The target is a fibronectin type-III domain of human cardiac myosin-binding protein C: APAAPKISNVGEDSCTVQWEPPAYDGGQPILGYILERKKKKSYRWMRLNFDLIQELSHEARRMIEGVVYEMRVYAVNAIGMSRPSPASQPFMPIGPP

The starting design is a 92-residue minibinder: SKLAIRAAMKDFYNDVMDFLDALEEKGEDEKMSLDEKFEPFKEIKEKVLKKHGVSKKDVRLFKKGGKIIFETKYGRVILTKNRLTGELNHHH

Computed backbone of the complex, before any changes:
């Protein structure tokens, strides 16, 4: 599984999410990644990317200003999905003054 | 066509995500049963099919085993209690 993703460039409804490939790919090439978000007070993880992410970065959009979120990422290979990464540090979308 | 169905699936996914986000913010998510959530999902399906000119016969929206499933030949969008996700076709 990848390590917890890092959050940057936090805006009012968006942020940049970045991660590293897992140290071990399970013996098969990584086909891409799945990114999920969750509100801290919710039980439901929601997948953000319709298609697998080929890069190690993703711009997350359509979040609610003032709500605390966590992110996690999965690596996908020909055999299946990895375990999810640990959740990112909690963060809150908020626009510049 | 393939592009239209895929676009409809993406719009459906985004719209149900927005719907669920709104329920969570209102504190109503825990109060709505799967059956009650299914009706707004049907409304969203009708909207996206009309927008993209997709025939009803190319999609299925149904409940099974505590899940709501929106399915086309290119994949599925699945709601369970703990996840909104999909099983999407890599060939297209």

The site centres on the target's W45–R47 strand, with basic R37, K39, R44 and R62 nearby and hydrophobic surface at M46 and F50. The binder lays its first helix across this site and pairs its fourth strand with the target's strand. Nothing here is measured in a lab: structures and outcomes alike are computed predictions. Every replacement is in the binder, and each design is built on and compared with the best design so far.

True or false: the D18K+L20A+E25M+R83V design is predicted to bind less tightly than the starting design? True, far less tightly. The binder gives up side chains that form salt bridges with target R62, K39 and E36, along with a leucine resting on target R44 and M46. No reliable pose emerges, so lost charge pairing is only a plausible cause.

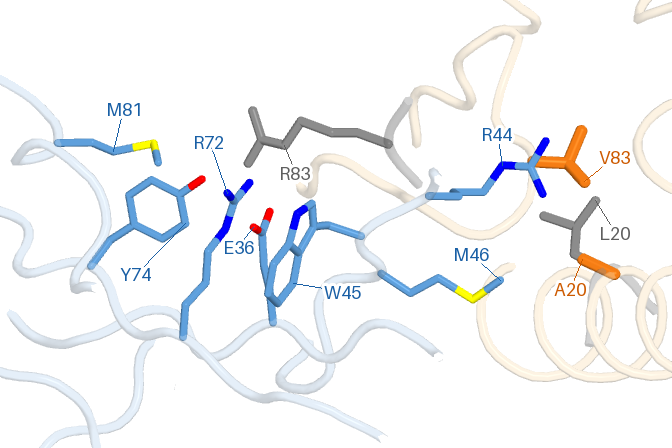
R83V and L20A laid onto the earlier pose, with old side chains gray, new ones orange and target residues, including E36, R44 and M46, blue. Here and below, any dashes link polar atoms that lie close in one sampled model; the text counts only contacts that most of the models share.

Would you expect L20F+E24K+D29S+R83H to destabilise the complex? Yes, it is predicted to be greatly destabilised. Binder E24 and D29 originally pair with target R44, and E24 also with target K39. Removing both acids and adding a lysine probably turns attraction into repulsion, though the new complex is too uncertain to inspect.

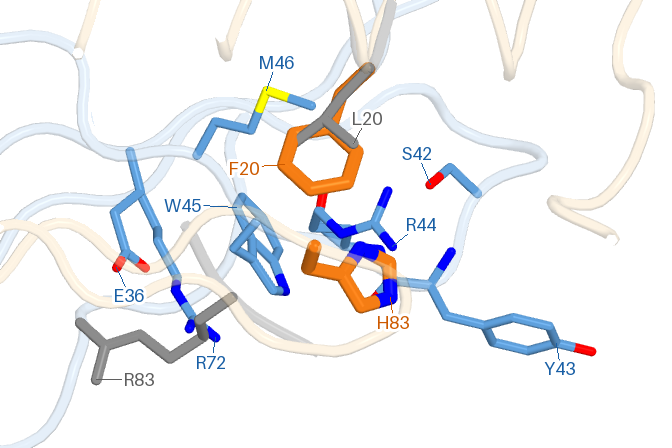
R83H and L20F laid onto the earlier pose, near target E36, R44 and M46.

Does K10F+L84V make the association less stable? Yes, the modelled association becomes less stable. Binder position 10 still touches target F50, and V84 keeps the backbone hydrogen bonds to target W45 and R47. The valine also reaches target R44, while binder L79 loses its contact there. These small shifts do not clearly explain the loss.

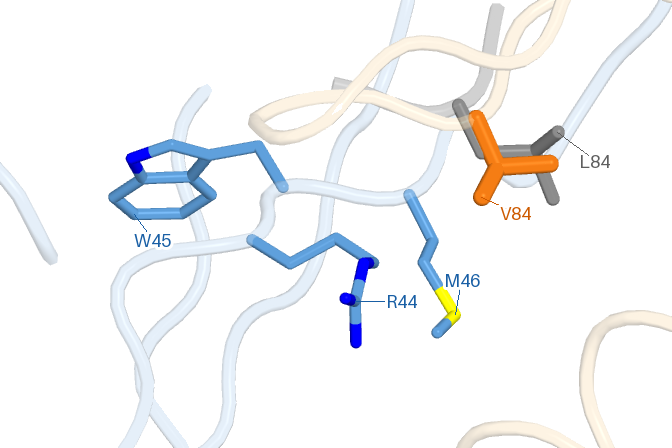
L84V beside target R44, W45 and M46.

Any binding penalty from Y13M+N82Y? None; the prediction is a bonus, and both replacements are carried forward. Binder Y13 lies against target R47 and hydrogen-bonds to its backbone, whereas M13 settles against target F50. In the binder's loop, Y82 keeps the backbone bond to target W45 and adds contact with target Y43. Either new contact with an aromatic ring could help by burying nonpolar surface.

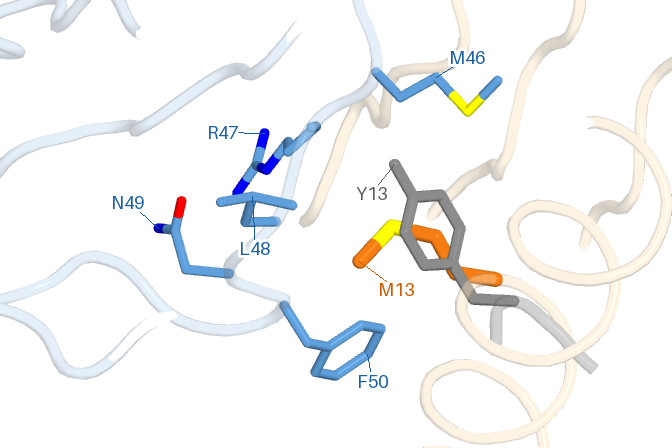
Y13M with the target stretch from M46 to F50.

Does D18Y+E25Y+L79R+R83N make this a better binder? No, it is predicted to be a far worse one. The salt-bridge partners of target R62, K39 and E36 disappear, and an arginine replaces the leucine beside target R44. A poorer charge match seems likely, but there is no trustworthy pose to confirm it.

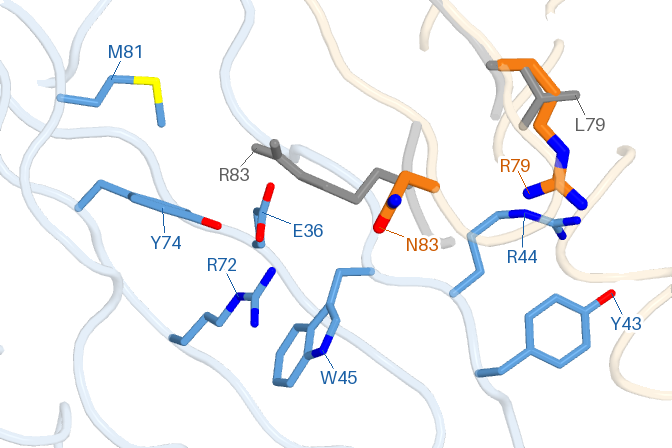
R83N and L79R laid onto the earlier pose, near target E36, R44 and R72.

True or false: R6Q+M13V is expected to bind less tightly than the best design so far? True, it is. Binder R6 lies on target F50 and pairs with target D51, while Q6 makes no lasting contact. The short V13 leaves target F50 and only grazes R47, and binder K10 loses F50 too. Uncovering that ring may account for part of the cost.

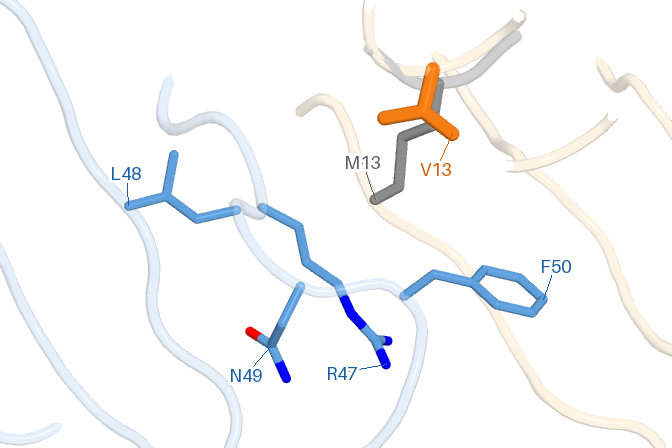
M13V near target R47 and F50.

Would you expect M13W+E24W+D29L+K81Y to destabilise the complex? Yes, severely, according to the prediction. Two acids facing target R44 become hydrophobic, and bulky rings replace binder M13 and K81, which touch target F50 and Y43 respectively. With the binder no longer reliably placed, lost salt bridges and crowding both remain possible.

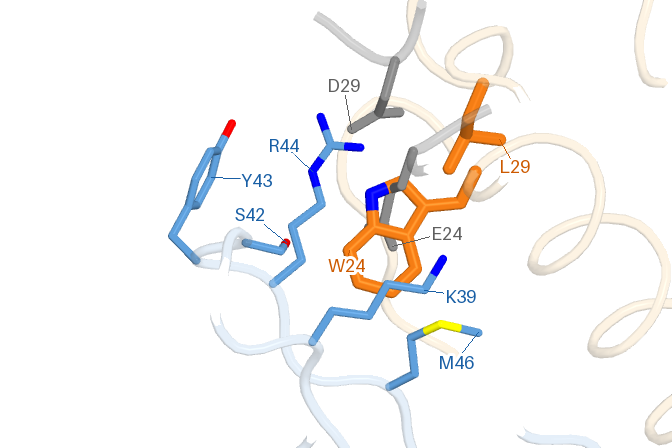
E24W and D29L near target K39, S42, Y43 and R44.

Does K10R+E24T+L84A+L88R make the association less stable? Yes, computed stability falls sharply. Binder T24 still touches target K39 but lacks glutamate's salt bridges to K39 and R44 and its hydrogen bond to S42. Binder R88 trades target F50 for a salt bridge with D51, while R10 stays on that ring and A84 preserves the strand pairing. New salt bridges elsewhere apparently cannot make up for the losses.

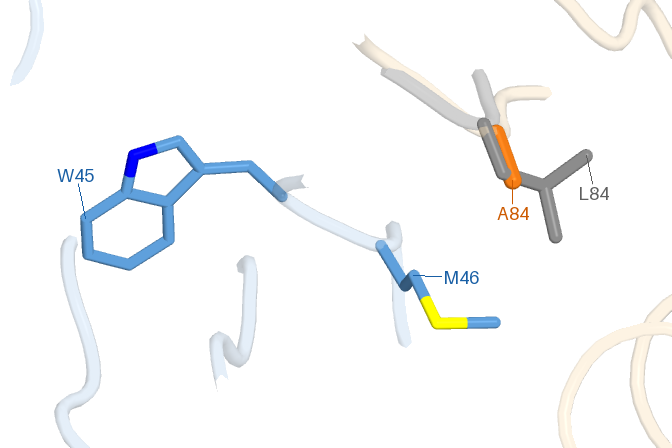
L84A beside target W45 and M46.

Any binding penalty from D21T+K81A? Yes, a penalty is predicted. Binder D21 bridges target R37 and K39; neutral threonine hydrogen-bonds to R37 and touches target I64, but forms neither salt bridge. Neighbouring binder E24 loses its salt bridges as well, and A81 gives up contact with target Y43 and a backbone bond to R44. The weakened acidic cluster is a likely contributor.

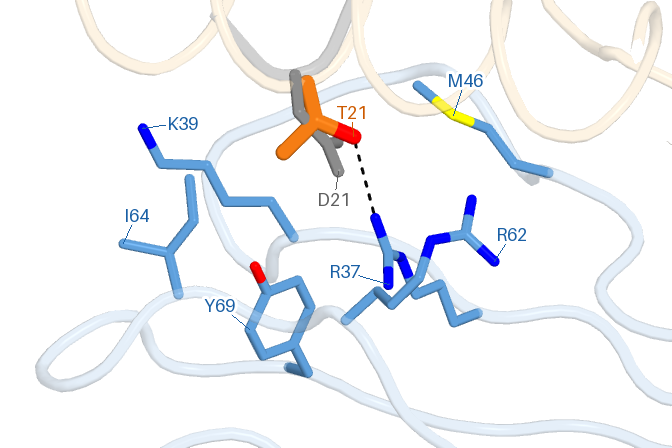
D21T among target R37, K39 and I64.

Does K10R+G86A make this a better binder? Yes, in the prediction it does, and both replacements are kept. On the binder's fourth strand, A86 retains glycine's backbone bond to target R47 and now also nestles against that residue. Binder R10 stays on target F50, while binder M13 and N14 gain contacts with target R47 and R62 respectively. Alanine may fill a small gap and stiffen the strand, though its effect is not isolated.

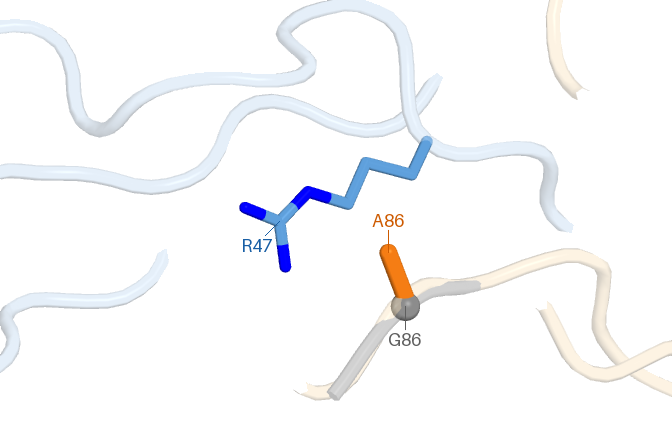
G86A beside target R47.

True or false: P40A+K42R+L79A+T80S is predicted to bind less tightly than the best design so far? False; it is predicted to bind more tightly, and all four replacements are carried forward. In the binder's third strand, A79 drops leucine's contact with target R44, while S80 gains a backbone hydrogen bond to it. Positions 40 and 42, in the binder's second helix, have no persistent target contact before or after. The new bond may help, but other contacts vanish, so the explanation is incomplete.

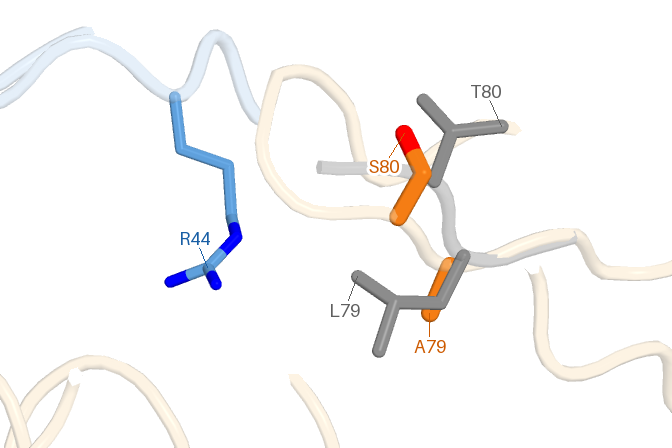
T80S and L79A beside target R44.

Would you expect M17R+E25I+L84Q+L88M to destabilise the complex? Yes, the modelled complex is destabilised. Binder R17 adds hydrogen bonds to the target backbone but brings positive charge near target R37. Binder I25 swaps a salt bridge with target K39 for nonpolar contact with K39 and V67. Binder Q84 and M88 keep their predecessors' contacts, which makes the charge changes the likelier cause.

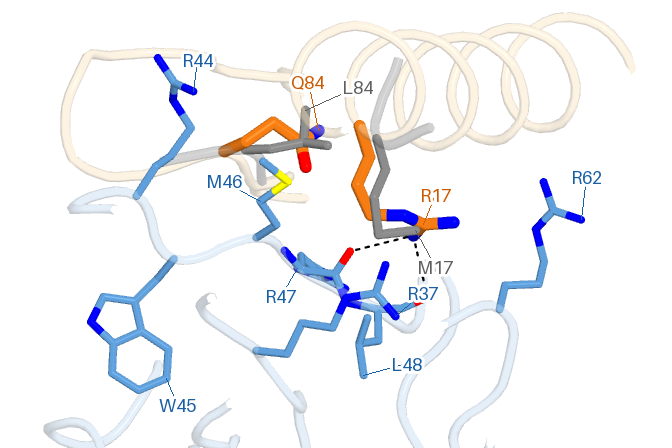
M17R and L84Q near target R37, M46, R47 and L48.

Does R83T+T85D make the association less stable? Yes, it is computed to be less stable. Binder R83 pairs with target E36 and hydrogen-bonds to target Y74, and threonine does neither. Binder D85 gains a salt bridge to target R47 but sits near the like charge of target E36. This corner of the site seems to prefer a positive partner.

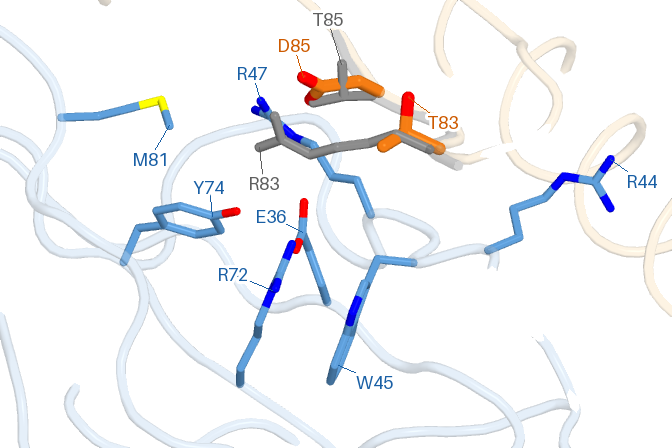
R83T and T85D near target E36, R47 and Y74.

Any binding penalty from M9I+R10W? Yes, a large predicted one. Both new side chains still touch target F50, and the tryptophan adds target N49. However, binder M13 loses target F50 and binder A86 no longer rests against target R47. The branched and bulky newcomers may disturb their neighbours' fit.

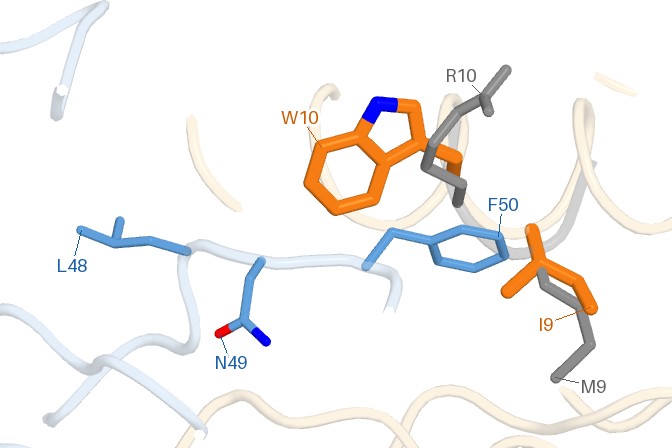
R10W and M9I beside target N49 and F50.

Does R10K+L20E+E24Q+K81S make this a better binder? No, it is expected to be a much worse one. Binder E20 gains a salt bridge to target R44 but loses leucine's nonpolar contact with R44 and M46. Binder Q24 manages only a hydrogen bond to target K39, binder D29 loses its salt bridge, and S81 loses the backbone bond to target R44; K10 still meets target F50. An acid at position 20 apparently cannot stand in for the original arrangement.

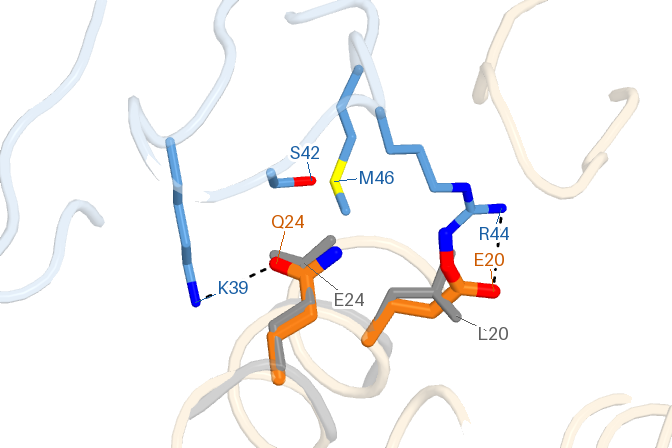
E24Q and L20E near target K39, R44 and M46.

True or false: D21E+D29L+R83M+L84K is predicted to bind less tightly than the best design so far? True, by a wide margin. The binder loses charged partners for target R44 and E36, lengthens the acid between target R37 and K39, and puts lysine where leucine covers target M46. No dependable pose is available to tell these effects apart.

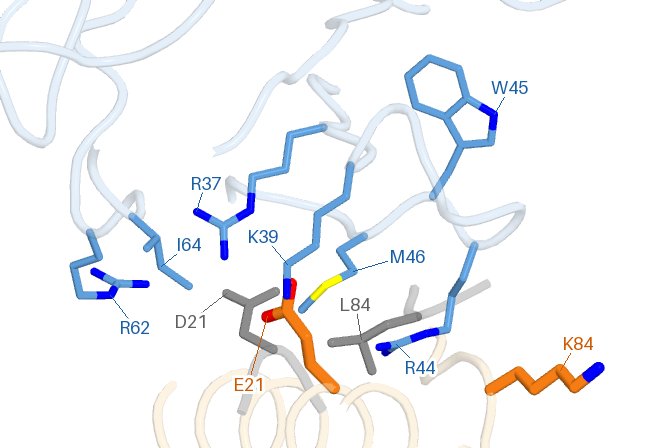
D21E and L84K near target R37, K39 and M46.

Would you expect A22K+Y82D to destabilise the complex? No, predicted stability stays about the same, and the replacements are not kept. Binder position 22 has no lasting target contact either way. Binder D82 loses target Y43 but keeps the backbone bond to W45, while binder K81 loses its bond to target R44. The ring at position 82 therefore seems dispensable here.

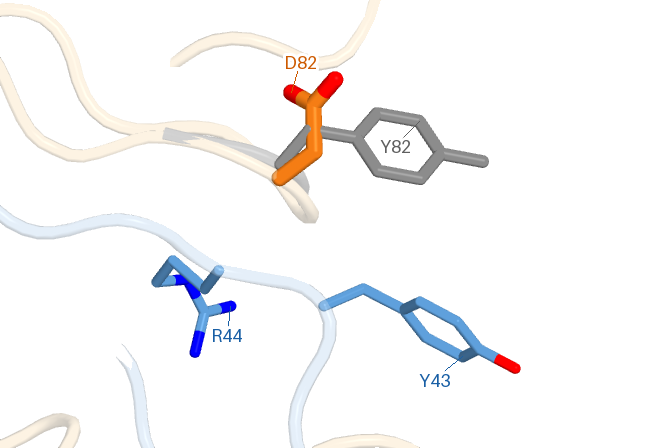
Y82D beside target Y43 and R44.

Does L20K+D21N+R83K+L84M make the association less stable? Yes, far less stable in the prediction. Lysine replaces the leucine against target R44 and M46, and asparagine removes the charge facing target R37 and K39. Those changes look harsher than the conservative ones at binder positions 83 and 84, but without a credible pose that remains an inference.

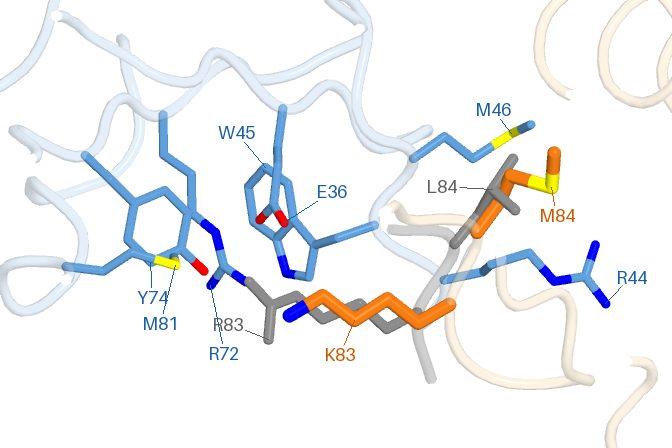
R83K and L84M near target E36, W45 and M46.

The best design overall carries K10R+Y13M+P40A+K42R+L79A+T80S+N82Y+G86A and is predicted to bind far better than the start, with a confidently modelled interface: SKLAIRAAMRDFMNDVMDFLDALEEKGEDEKMSLDEKFEAFREIKEKVLKKHGVSKKDVRLFKKGGKIIFETKYGRVIASKYRLTAELNHHH

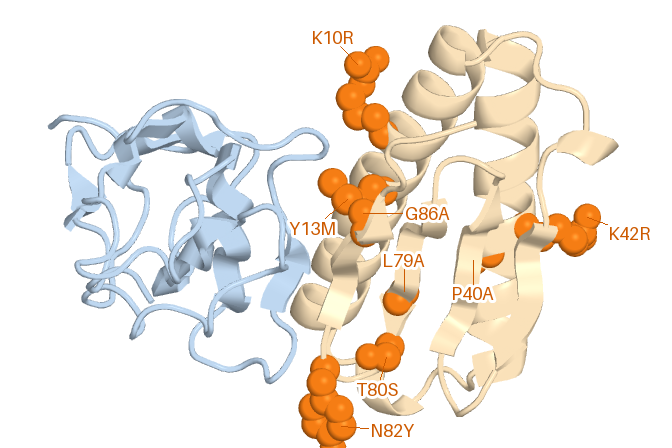
The final complex, with the target pale blue, the binder pale orange and side chains that differ from the start as orange spheres.

What, then, does this target want from a binder? The predictions favour acids at binder positions 18, 21, 24, 25 and 29, facing target R37, K39, R44 and R62. Beside them, hydrophobic binder M17 and L20 cover target M46. Around target F50 they favour binder M9, M13 and L88 together with the long side chains of R6 and R10, with R6 also pairing with target D51.

Along the target's W45–R47 strand, they favour backbone hydrogen bonds from binder positions 82, 84 and 86. The best design has leucine at 84, a small alanine at 86, and arginine at 83 to reach target E36 and Y74, while the side chain at 82 appears more forgiving. Because replacements come in groups, these preferences are inferred. They argue against stripping the binder's acids, adding positive charge beside the target's basic patch, giving up binder R83, and either uncovering or crowding target F50.